The target was a bacterial NlpC/P60 domain-containing protein.

Target sequence: MGRLEETKNIMENVAWSFHGLPYIWGGDDPMKGFDCSGFVIEILKSVALLPRKGDWTAQGLYNRFLITHQTQAEPEFGCLAFWHSPWGEETDKIVHVEFCLNDFLTMGASGGGSKTKTEEDASAQNAYIKVRPIRQTNLKTIINVLKRLE

Starting minibinder sequence: MKKIYKELSKEYRKANKEGNKEKRRELMIEFSEKLAAKNKLDQKTLYYLLKKVKEEFREEEKRR

Computed backbone of the complex, before any changes:
Amino acid sequence: MGRLEETKNIMENVAWSFHGLPYIWGGDDPMKGFDCSGFVIEILKSVALLPRKGDWTAQGLYNRFLITHQTQAEPEFGCLAFWHSPWGEETDKIVHVEFCLNDFLTMGASGGGSKTKTEEDASAQNAYIKVRPIRQTNLKTIINVLKRLE
Amino acid sequence: MKKIYKELSKEYRKANKEGNKEKRRELMIEFSEKLAAKNKLDQKTLYYLLKKVKEEFREEEKRR
């Protein structure tokens, strides 16, 4: 098994191990729950695409990978999908990130927001790590973190 | 599970004949959701079945 395929297997296993965990605003701990960036960060740390220490927002991940990795029109396993805000003064701000499982599905911590602070909030809002079709509304960029810029 | 796999494989191949990539993805989404609902498949099972179908298709393409 090649190094790239091993990396993909690790990412896949880690992502599925978190499937169904609650969305917790500011969460970055698999024991307690994740928010959207925290879920993605844990996958990326598992394969050393991020340092072991550190925390990033969805915007931070976007800024980091946009200048080091290839964007692409077609999603595939290992891409990150980034969504921008539709709100007036923040229309170009990145507000959400999910992990691409293939050309039409992402896994991500979704359904919650800044008021989703407990497991009870997450349950009430149906906010958890789930698989969904890649949402096209406000989709800004697909970045393949397995393909560096050269 | 063999019956579900064969149905998924058939629909995957039909969708791949669609020249428009966005239309192809829409067809796959619609079919996958219907198949999962009909057979009570969880998301992980559907994902790995589709992954197997795609791998089989790619291997056939390589052997032409």
């Amino acid at each position: 098994m090649g190094r790239l395929e091993e990396t993909k297997n690790i990412m896949e296993n880690v992502a599925w191990s978190f499937h169904g965990l609650p969305y917790i605003w500011g969460g970055d701990d698999p024991m307690k729950g994740f928010d959207c960036s925290g879920f993605v960060i844990e996958i990326l740390k598992s394969v050393a695409l991020l340092p072991r220490k550190g925390d990033w927002t969805a915007q931070g991940l976007y800024n980091r990978f946009l200048i080091t990795h290839q964007t692409q029109a077609e999603p595939e396993f290992g891409c990150l999908a980034f969504w921008h805000s539709p709100w007036g003064e923040e229309t170009d701000k990145i507000v959400h990130v999910e992990f691409c499982l293939n050309d039409f599905l992402t896994m991500g911590a979704s359904g919650g927001g800044s008021k989703t602070k407990t497991e009870e909030d997450a349950s009430a809002q149906n906010a958890y790590i789930k698989v969904r079709p890649i949402r096209q509304t406000n989709l800004k960029t697909i970045i393949n973190v397995l393909k560096r810029l050269e | 599970m063999k019956k579900i796999y064969k149905e998924l494989s058939k629909e995957y191949r039909k969708a791949n004949k669609e020249g428009n990539k966005e239309k192809r993805r829409e067809l796959m989404i619609e079919f996958s959701e219907k198949l999962a609902a009909k057979n009570k498949l969880d998301q992980k099972t559907l994902y790995y079945l589709l992954k197997k179908v795609k791998e089989e298709f790619r291997e056939e393409e390589k052997r032409r």

All structures and outcomes described here come from prediction, and no affinity was measured.

With Tyr48→Ile and Leu50→Arg introduced into helix 3 of the binder, predicted affinity fell sharply. In the starting design, the initial baseline, Tyr48 hydrogen-bonded to target Glu12 and packed against Glu12 and Trp16, while Leu50 rested on target Phe104. The mutant could not be placed reliably. Removing an aromatic ring from one hydrophobic contact and putting a charge into another may both have been costly.

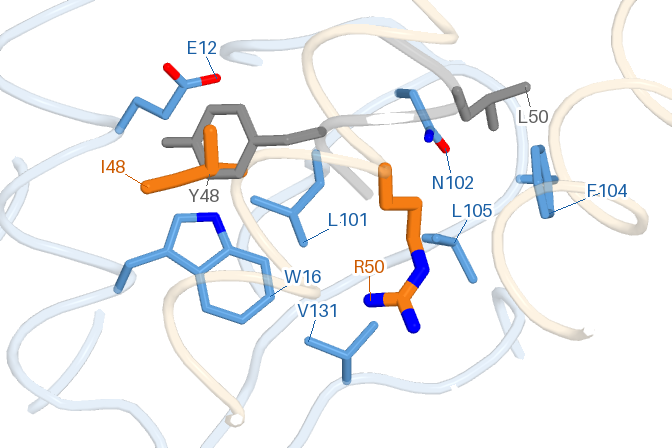
Tyr48→Ile and Leu50→Arg, overlaid on the earlier pose near target Glu12, Trp16 and Phe104, with old side chains in gray, new ones in orange and target residues in blue. Here and below, any dashes link polar atoms that lie close in one sampled model; the discussion ignores those that don't recur across predictions.

The computed reading on Met28→Gln with Tyr48→Phe was a probable large loss of affinity. Met28, on helix 2, had lain against target Phe104, and glutamine offered a polar amide in place of that nonpolar surface. Phe48 kept the ring but lacked the hydroxyl that had bonded to target Glu12. No dependable pose emerged, and this mutant alone could not separate the two effects.

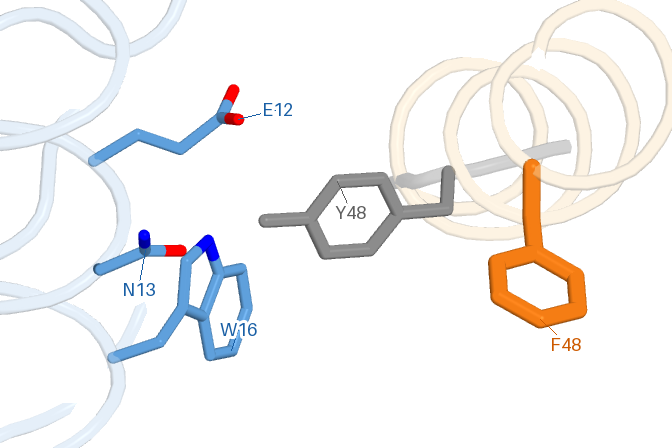
Tyr48→Phe, superposed on the earlier pose beside target Glu12, Asn13 and Trp16.

Given Lys21→Glu, Arg25→Phe and Lys51→Gln, the mutant was expected to bind far more weakly than the baseline. Lys21 and Arg25 on helix 2 had contacted target Glu74, the latter through a salt bridge, and Lys51 on helix 3 had paired with target Glu12. In a different pose, Glu21 made no lasting contact, Phe25 packed on target Phe104 and Pro133, and Gln51 lay against target Asn102. The nonpolar packing apparently did not compensate for losing positive charge opposite the glutamates.

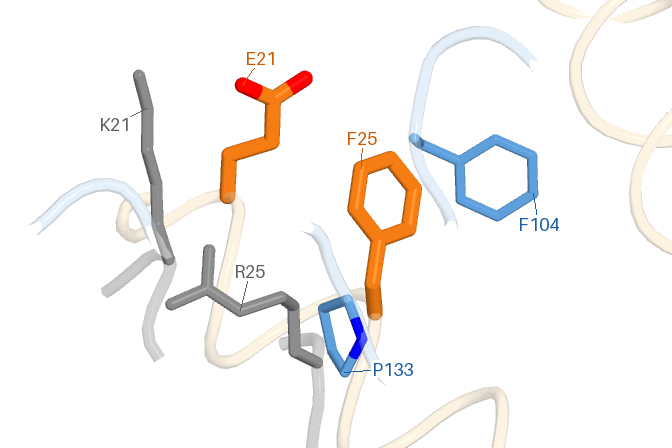
Arg25→Phe and Lys21→Glu, with the old binder laid onto the new pose near target Phe104 and Pro133.

In essence, Met28→Phe with Tyr47→Trp pushed predicted binding steeply downward. Tyr47, on helix 3, had hydrogen-bonded to target Glu12 and packed against Glu12, Trp16 and Leu101. The bulkier tryptophan, lacking the hydroxyl, may have fitted this site poorly. However, the mutant's placement was uncertain, and a contribution from the change opposite target Phe104 could not be excluded.

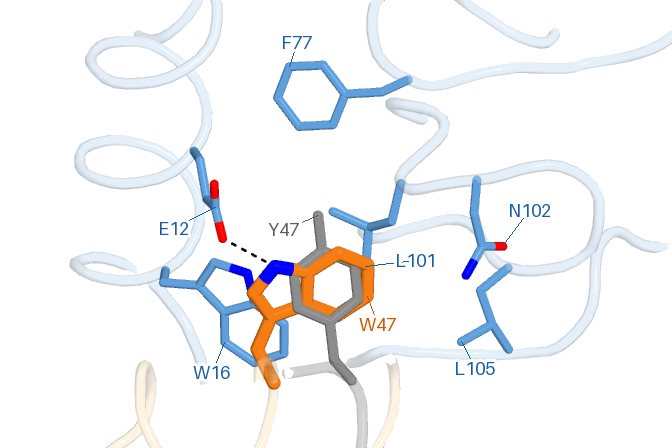
Tyr47→Trp among target Glu12, Trp16 and Leu101.

The combination of Met28→Gln, Ile29→Leu and Tyr48→Ile was annotated as strongly affinity-reducing in the prediction. Ile29, on helix 2, had spanned target Phe104 and Pro133, and leucine retained its hydrophobicity but changed its branching. The other mutations, both seen in earlier weakened mutants, altered the packing on target Phe104 and Trp16. With no trustworthy pose, their individual effects remained unresolved.

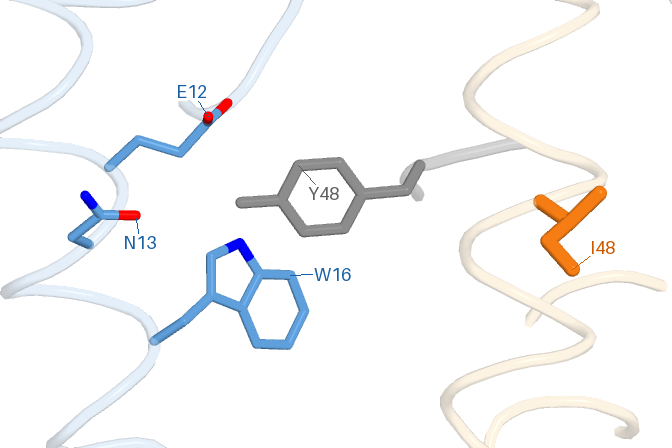
Tyr48→Ile, overlaid on the earlier pose next to target Glu12, Asn13 and Trp16.

Modelled affinity after Lys6→Glu and Lys44→Arg was greatly reduced, and no reliable complex was obtained. Lys6, on helix 1, had made no persistent contact with the target. Lys44, on helix 3, had packed on target Trp16, as arginine should also be able to do. The contacts did not explain this result.

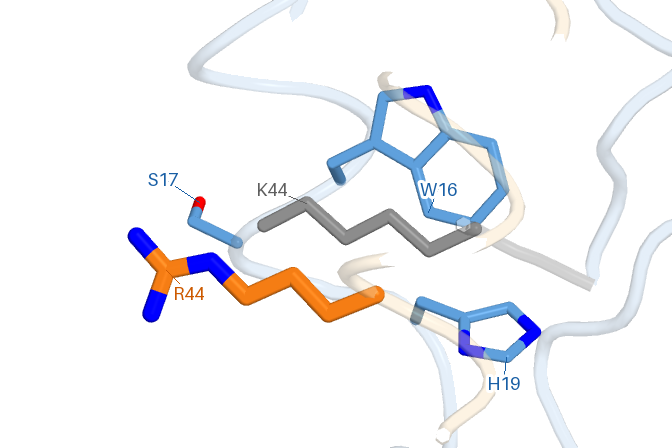
Lys44→Arg, superposed on the earlier pose near target Trp16, Ser17 and His19.

With Glu33→Gln, Tyr48→Phe and Leu50→Ile introduced, predicted affinity rose, and this mutant became the baseline. Phe48 gave up the hydrogen bond to target Glu12 but still packed against Glu12 and Trp16. Ile50 maintained the contact with target Phe104, and position 33 on helix 2 only grazed target Pro133 before and after. No single mutation could be credited. The hydroxyl at 48 was evidently dispensable here, which cast suspicion on Met28→Gln in the earlier pairing with Tyr48→Phe.

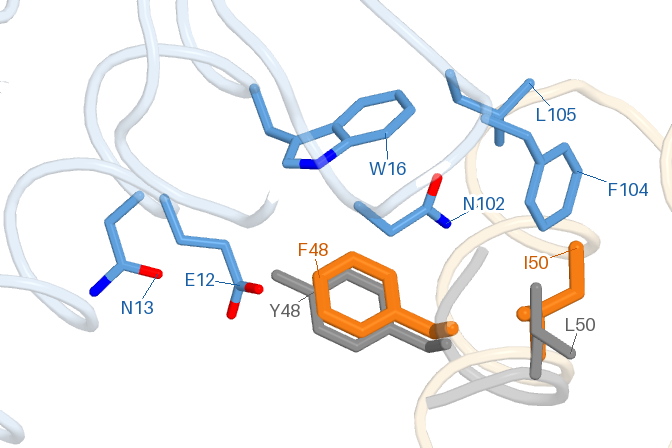
Tyr48→Phe and Leu50→Ile with target Glu12, Trp16 and Phe104.

For Lys44→Gln with Lys51→Tyr, the prediction pointed to a large loss of affinity. The pose shifted: Gln44 left target Trp16 to hydrogen-bond with target His19 and the Val131 backbone, while Tyr51 traded the Glu12 salt bridge for a hydrogen bond and packing on target Glu12, Trp16 and Leu101. Binder Tyr47 also gained contacts, but Arg25 lost its salt bridge to target Glu74 and Ile29 left target Pro133. The new helix 3 contacts seemed to come at the expense of helix 2.

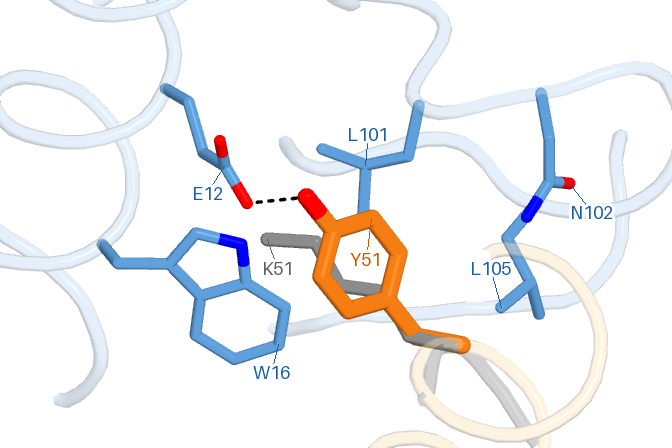
Lys51→Tyr, with the old binder laid onto the new pose near target Glu12, Trp16 and Leu101.

Given Met28→Tyr and Lys44→Phe, the mutant was expected to bind about as well as the baseline, which was retained. The new rings packed on target Phe104 and Trp16, respectively, as their predecessors had, with small adjustments around target Asp103 and Phe104. Both positions thus appeared to accommodate aromatics, making Tyr47→Trp the likelier liability in the earlier mutant carrying Phe28.

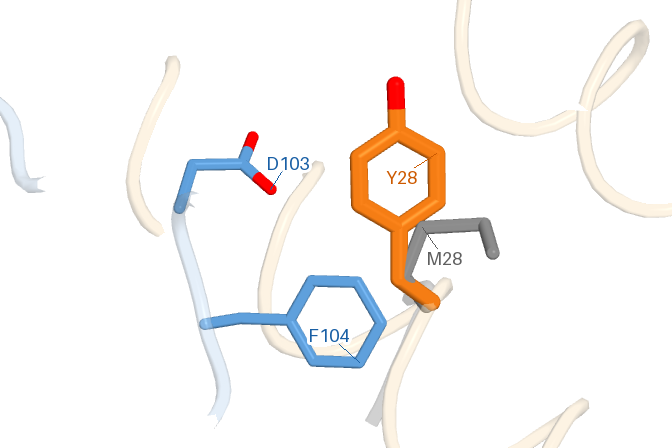
Met28→Tyr beside target Asp103 and Phe104.

Together, Ile29→Thr and Gln43→His drove computed binding far downward. The smaller, more polar Thr29 only brushed target Phe104 and no longer reached Pro133. On helix 3, Gln43 had hydrogen-bonded to target His19 and the Val131 backbone, whereas His43 merely packed on Val131, perhaps because its ring could not reproduce the amide's geometry. Either loss could have accounted for the decline.

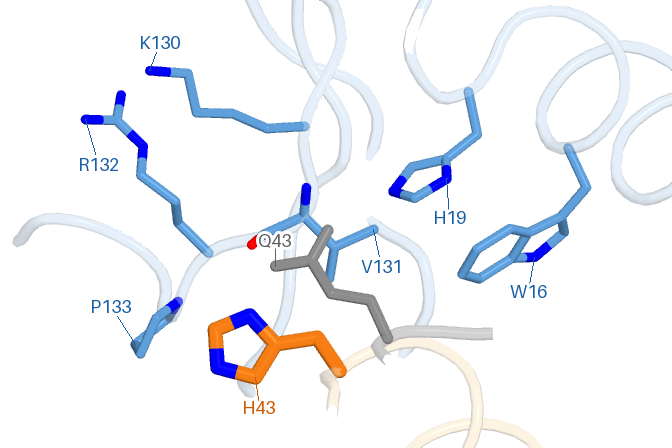
Gln43→His near target His19, Val131 and Pro133.

The predicted annotation for Ala15→Ile with Lys54→Gln was affinity-enhancing, and both mutations were carried into the baseline. On helix 3, Gln54 replaced a salt bridge to target Asp103 with a hydrogen bond, while binder Arg25 stopped packing on that aspartate. Position 15, on helix 1, had no sustained target contact with either side chain. A neutral partner evidently sufficed for Asp103, but the contacts did not reveal the source of the gain.

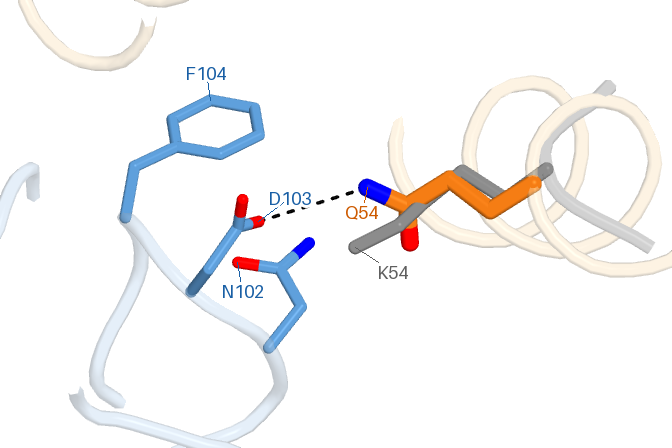
Lys54→Gln with target Asn102, Asp103 and Phe104.

Predicted affinity after Gln33→Arg and Lys44→Arg was essentially unchanged, and neither mutation was kept. Arg33 lost a marginal contact with target Pro133, and Arg44 lay on target Trp16 as lysine had. This tolerance suggested that the earlier loss with Lys6→Glu and Lys44→Arg arose from position 6 or from the different background.

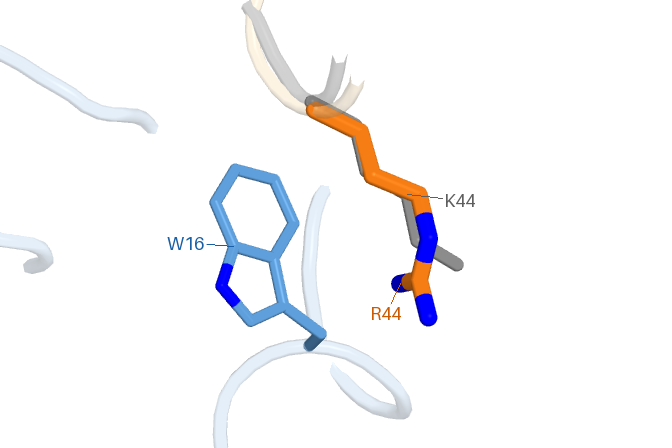
Lys44→Arg against target Trp16.

With Lys21→Trp, Ile29→Pro and Tyr47→Lys introduced, modelled affinity dropped markedly, and the binder had no well-defined placement. Tryptophan could not form the salt bridge that Lys21 made with target Glu74 in this baseline. Proline probably distorted helix 2 where it met target Phe104 and Pro133, and Lys47 lacked the ring that had packed against target Trp16 and Leu101. Any of these could have contributed.

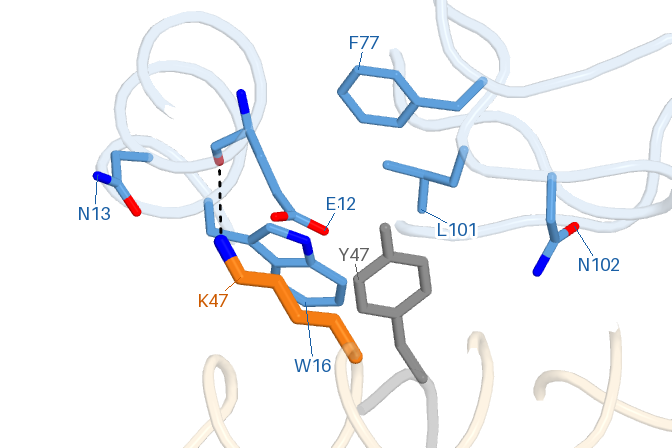
Tyr47→Lys among target Glu12, Trp16 and Leu101.

The computed assessment of Met28→Lys with Tyr47→Ala was a probable large loss of affinity. Lys28 still packed on target Phe104 and added a salt bridge to Asp103, but Ala47 made only a backbone hydrogen bond to target Asn102. The binder shifted, pulling its Phe48 off target Glu12 and Trp16 and its Lys21 off Glu74. New contacts from binder Tyr12 to target Asp103 and from binder Arg24 to target Glu74 did not compensate. The Tyr47 ring may have been needed to seat helix 3.

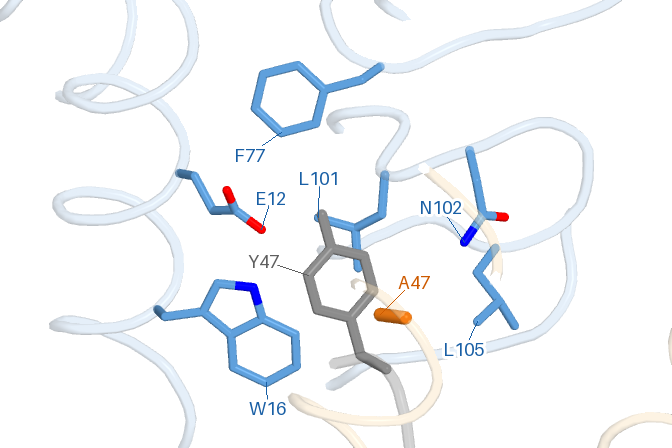
Tyr47→Ala near target Glu12, Trp16, Leu101 and Asn102.

Given Lys21→Arg and Ser32→Thr, the mutant was expected to surpass the baseline in binding, and it took over that role. Lys21 had formed a salt bridge with target Glu74; Arg21 instead hydrogen-bonded to the backbone of target Ala73 and packed along Ala73 and Glu74. Position 32, on helix 2, remained at the fringe of target Phe104. The longer side chain and guanidinium group of arginine plausibly suited this loop, although the two mutations were not tested separately.

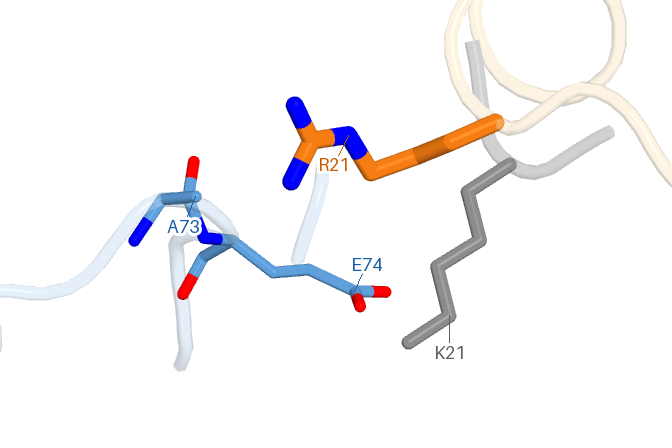
Lys21→Arg beside target Ala73 and Glu74.

In combination, Lys44→Ile, Phe48→His and Lys51→Arg sent predicted binding sharply downward. Ile44 still packed on target Trp16, and Arg51 kept the salt bridge to target Glu12, though not the accompanying packing. His48 made no stable contact where phenylalanine had covered both residues. The smaller, more polar ring at 48 was the most apparent cause, but was not isolated.

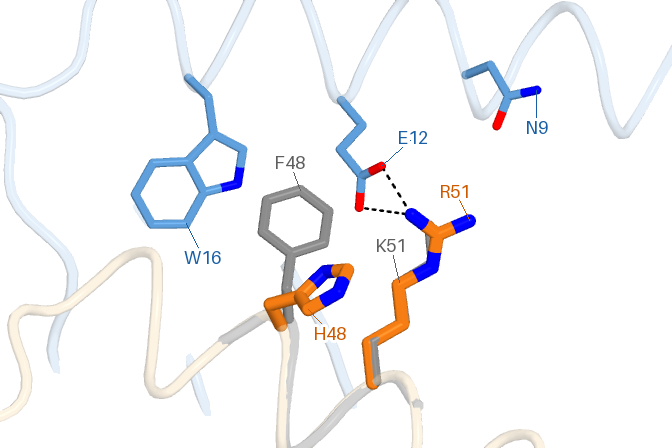
Lys51→Arg and Phe48→His near target Asn9, Glu12 and Trp16.

The pair Gln33→Glu and Lys44→Met was annotated as affinity-neutral in the prediction and was not adopted. Met44 preserved the packing on target Trp16, suggesting that this contact needed nonpolar surface more than charge. Glu33, like glutamine, only skimmed target Pro133. That the starting residue could be restored here hinted that Glu33→Gln had contributed little to the earlier gain.

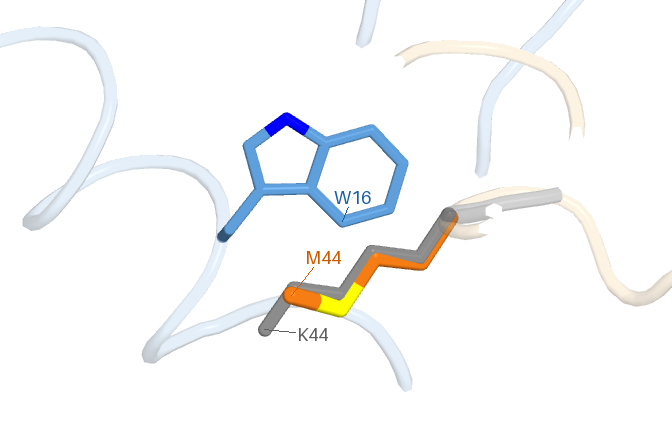
Lys44→Met against target Trp16.

Computed affinity after Ile29→Phe and Gln33→Leu was much reduced. Phe29 retained target Pro133 but lost Phe104, and Leu33 made no lasting contact. Helix 2 appeared to adjust: Arg21 lost its hydrogen bond to target Ala73, while Arg24, Arg25 and Thr32 gained contacts with target Glu74, Pro75 and Phe104, respectively. Since position 33 had tolerated other changes, a poor fit of the larger ring at 29 was the likelier explanation.

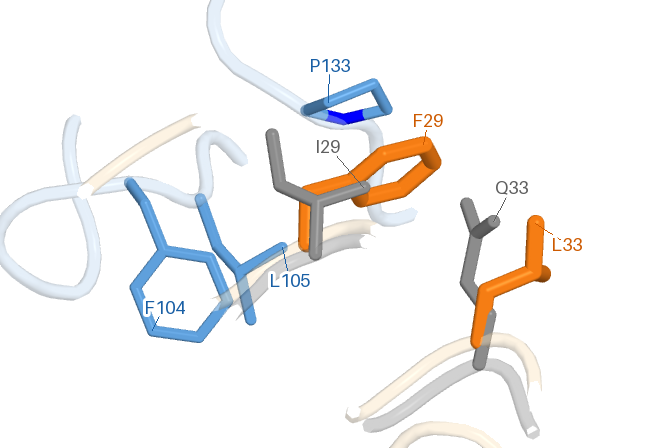
Ile29→Phe and Gln33→Leu near target Phe104, Leu105 and Pro133.

The best design overall was the baseline established by Lys21→Arg and Ser32→Thr, which also carried Ala15→Ile, Glu33→Gln, Tyr48→Phe, Leu50→Ile and Lys54→Gln. It was predicted to bind far better than the starting design, with a confidently modelled interface.

Final sequence: MKKIYKELSKEYRKINKEGNREKRRELMIEFTQKLAAKNKLDQKTLYFLIKKVQEEFREEEKRR

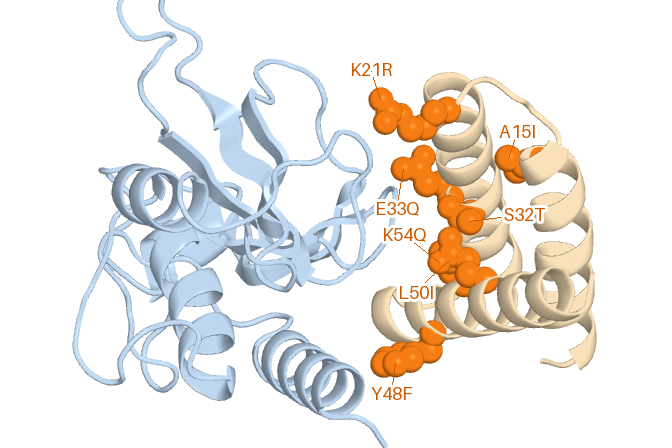
The final complex, with the target in pale blue, the binder in pale orange and side chains that differ from the start as orange spheres.

The predictions favored a binder that covered two hydrophobic patches with helices 2 and 3. At the patch around target Trp16 and Leu101, they favored tyrosine at binder position 47, which also hydrogen-bonded to target Glu12, and phenylalanine at 48. Position 44 accepted lysine, arginine, methionine or phenylalanine against Trp16. At the patch formed by target Phe104 and Pro133, they favored isoleucine at 29, methionine or tyrosine at 28, and an aliphatic residue such as isoleucine at 50, with Arg25 also lying on Phe104 and, in the final design, on target Gln136.

Around these patches, the favored polar contacts ran from binder Gln43 to target His19 and the Val131 backbone, from Lys51 to Glu12, from Gln54 to Asp103, and from Arg21 to the Ala73 backbone beside Glu74. Although mutations were always tested in groups, the predictions argued against replacing Ile29, Gln43, Tyr47 or Lys51, against isoleucine or histidine at 48, and against glutamine or lysine at 28. They also disfavored removing the positive charges near target Glu74, and gaining contacts through a shift in pose that released existing ones.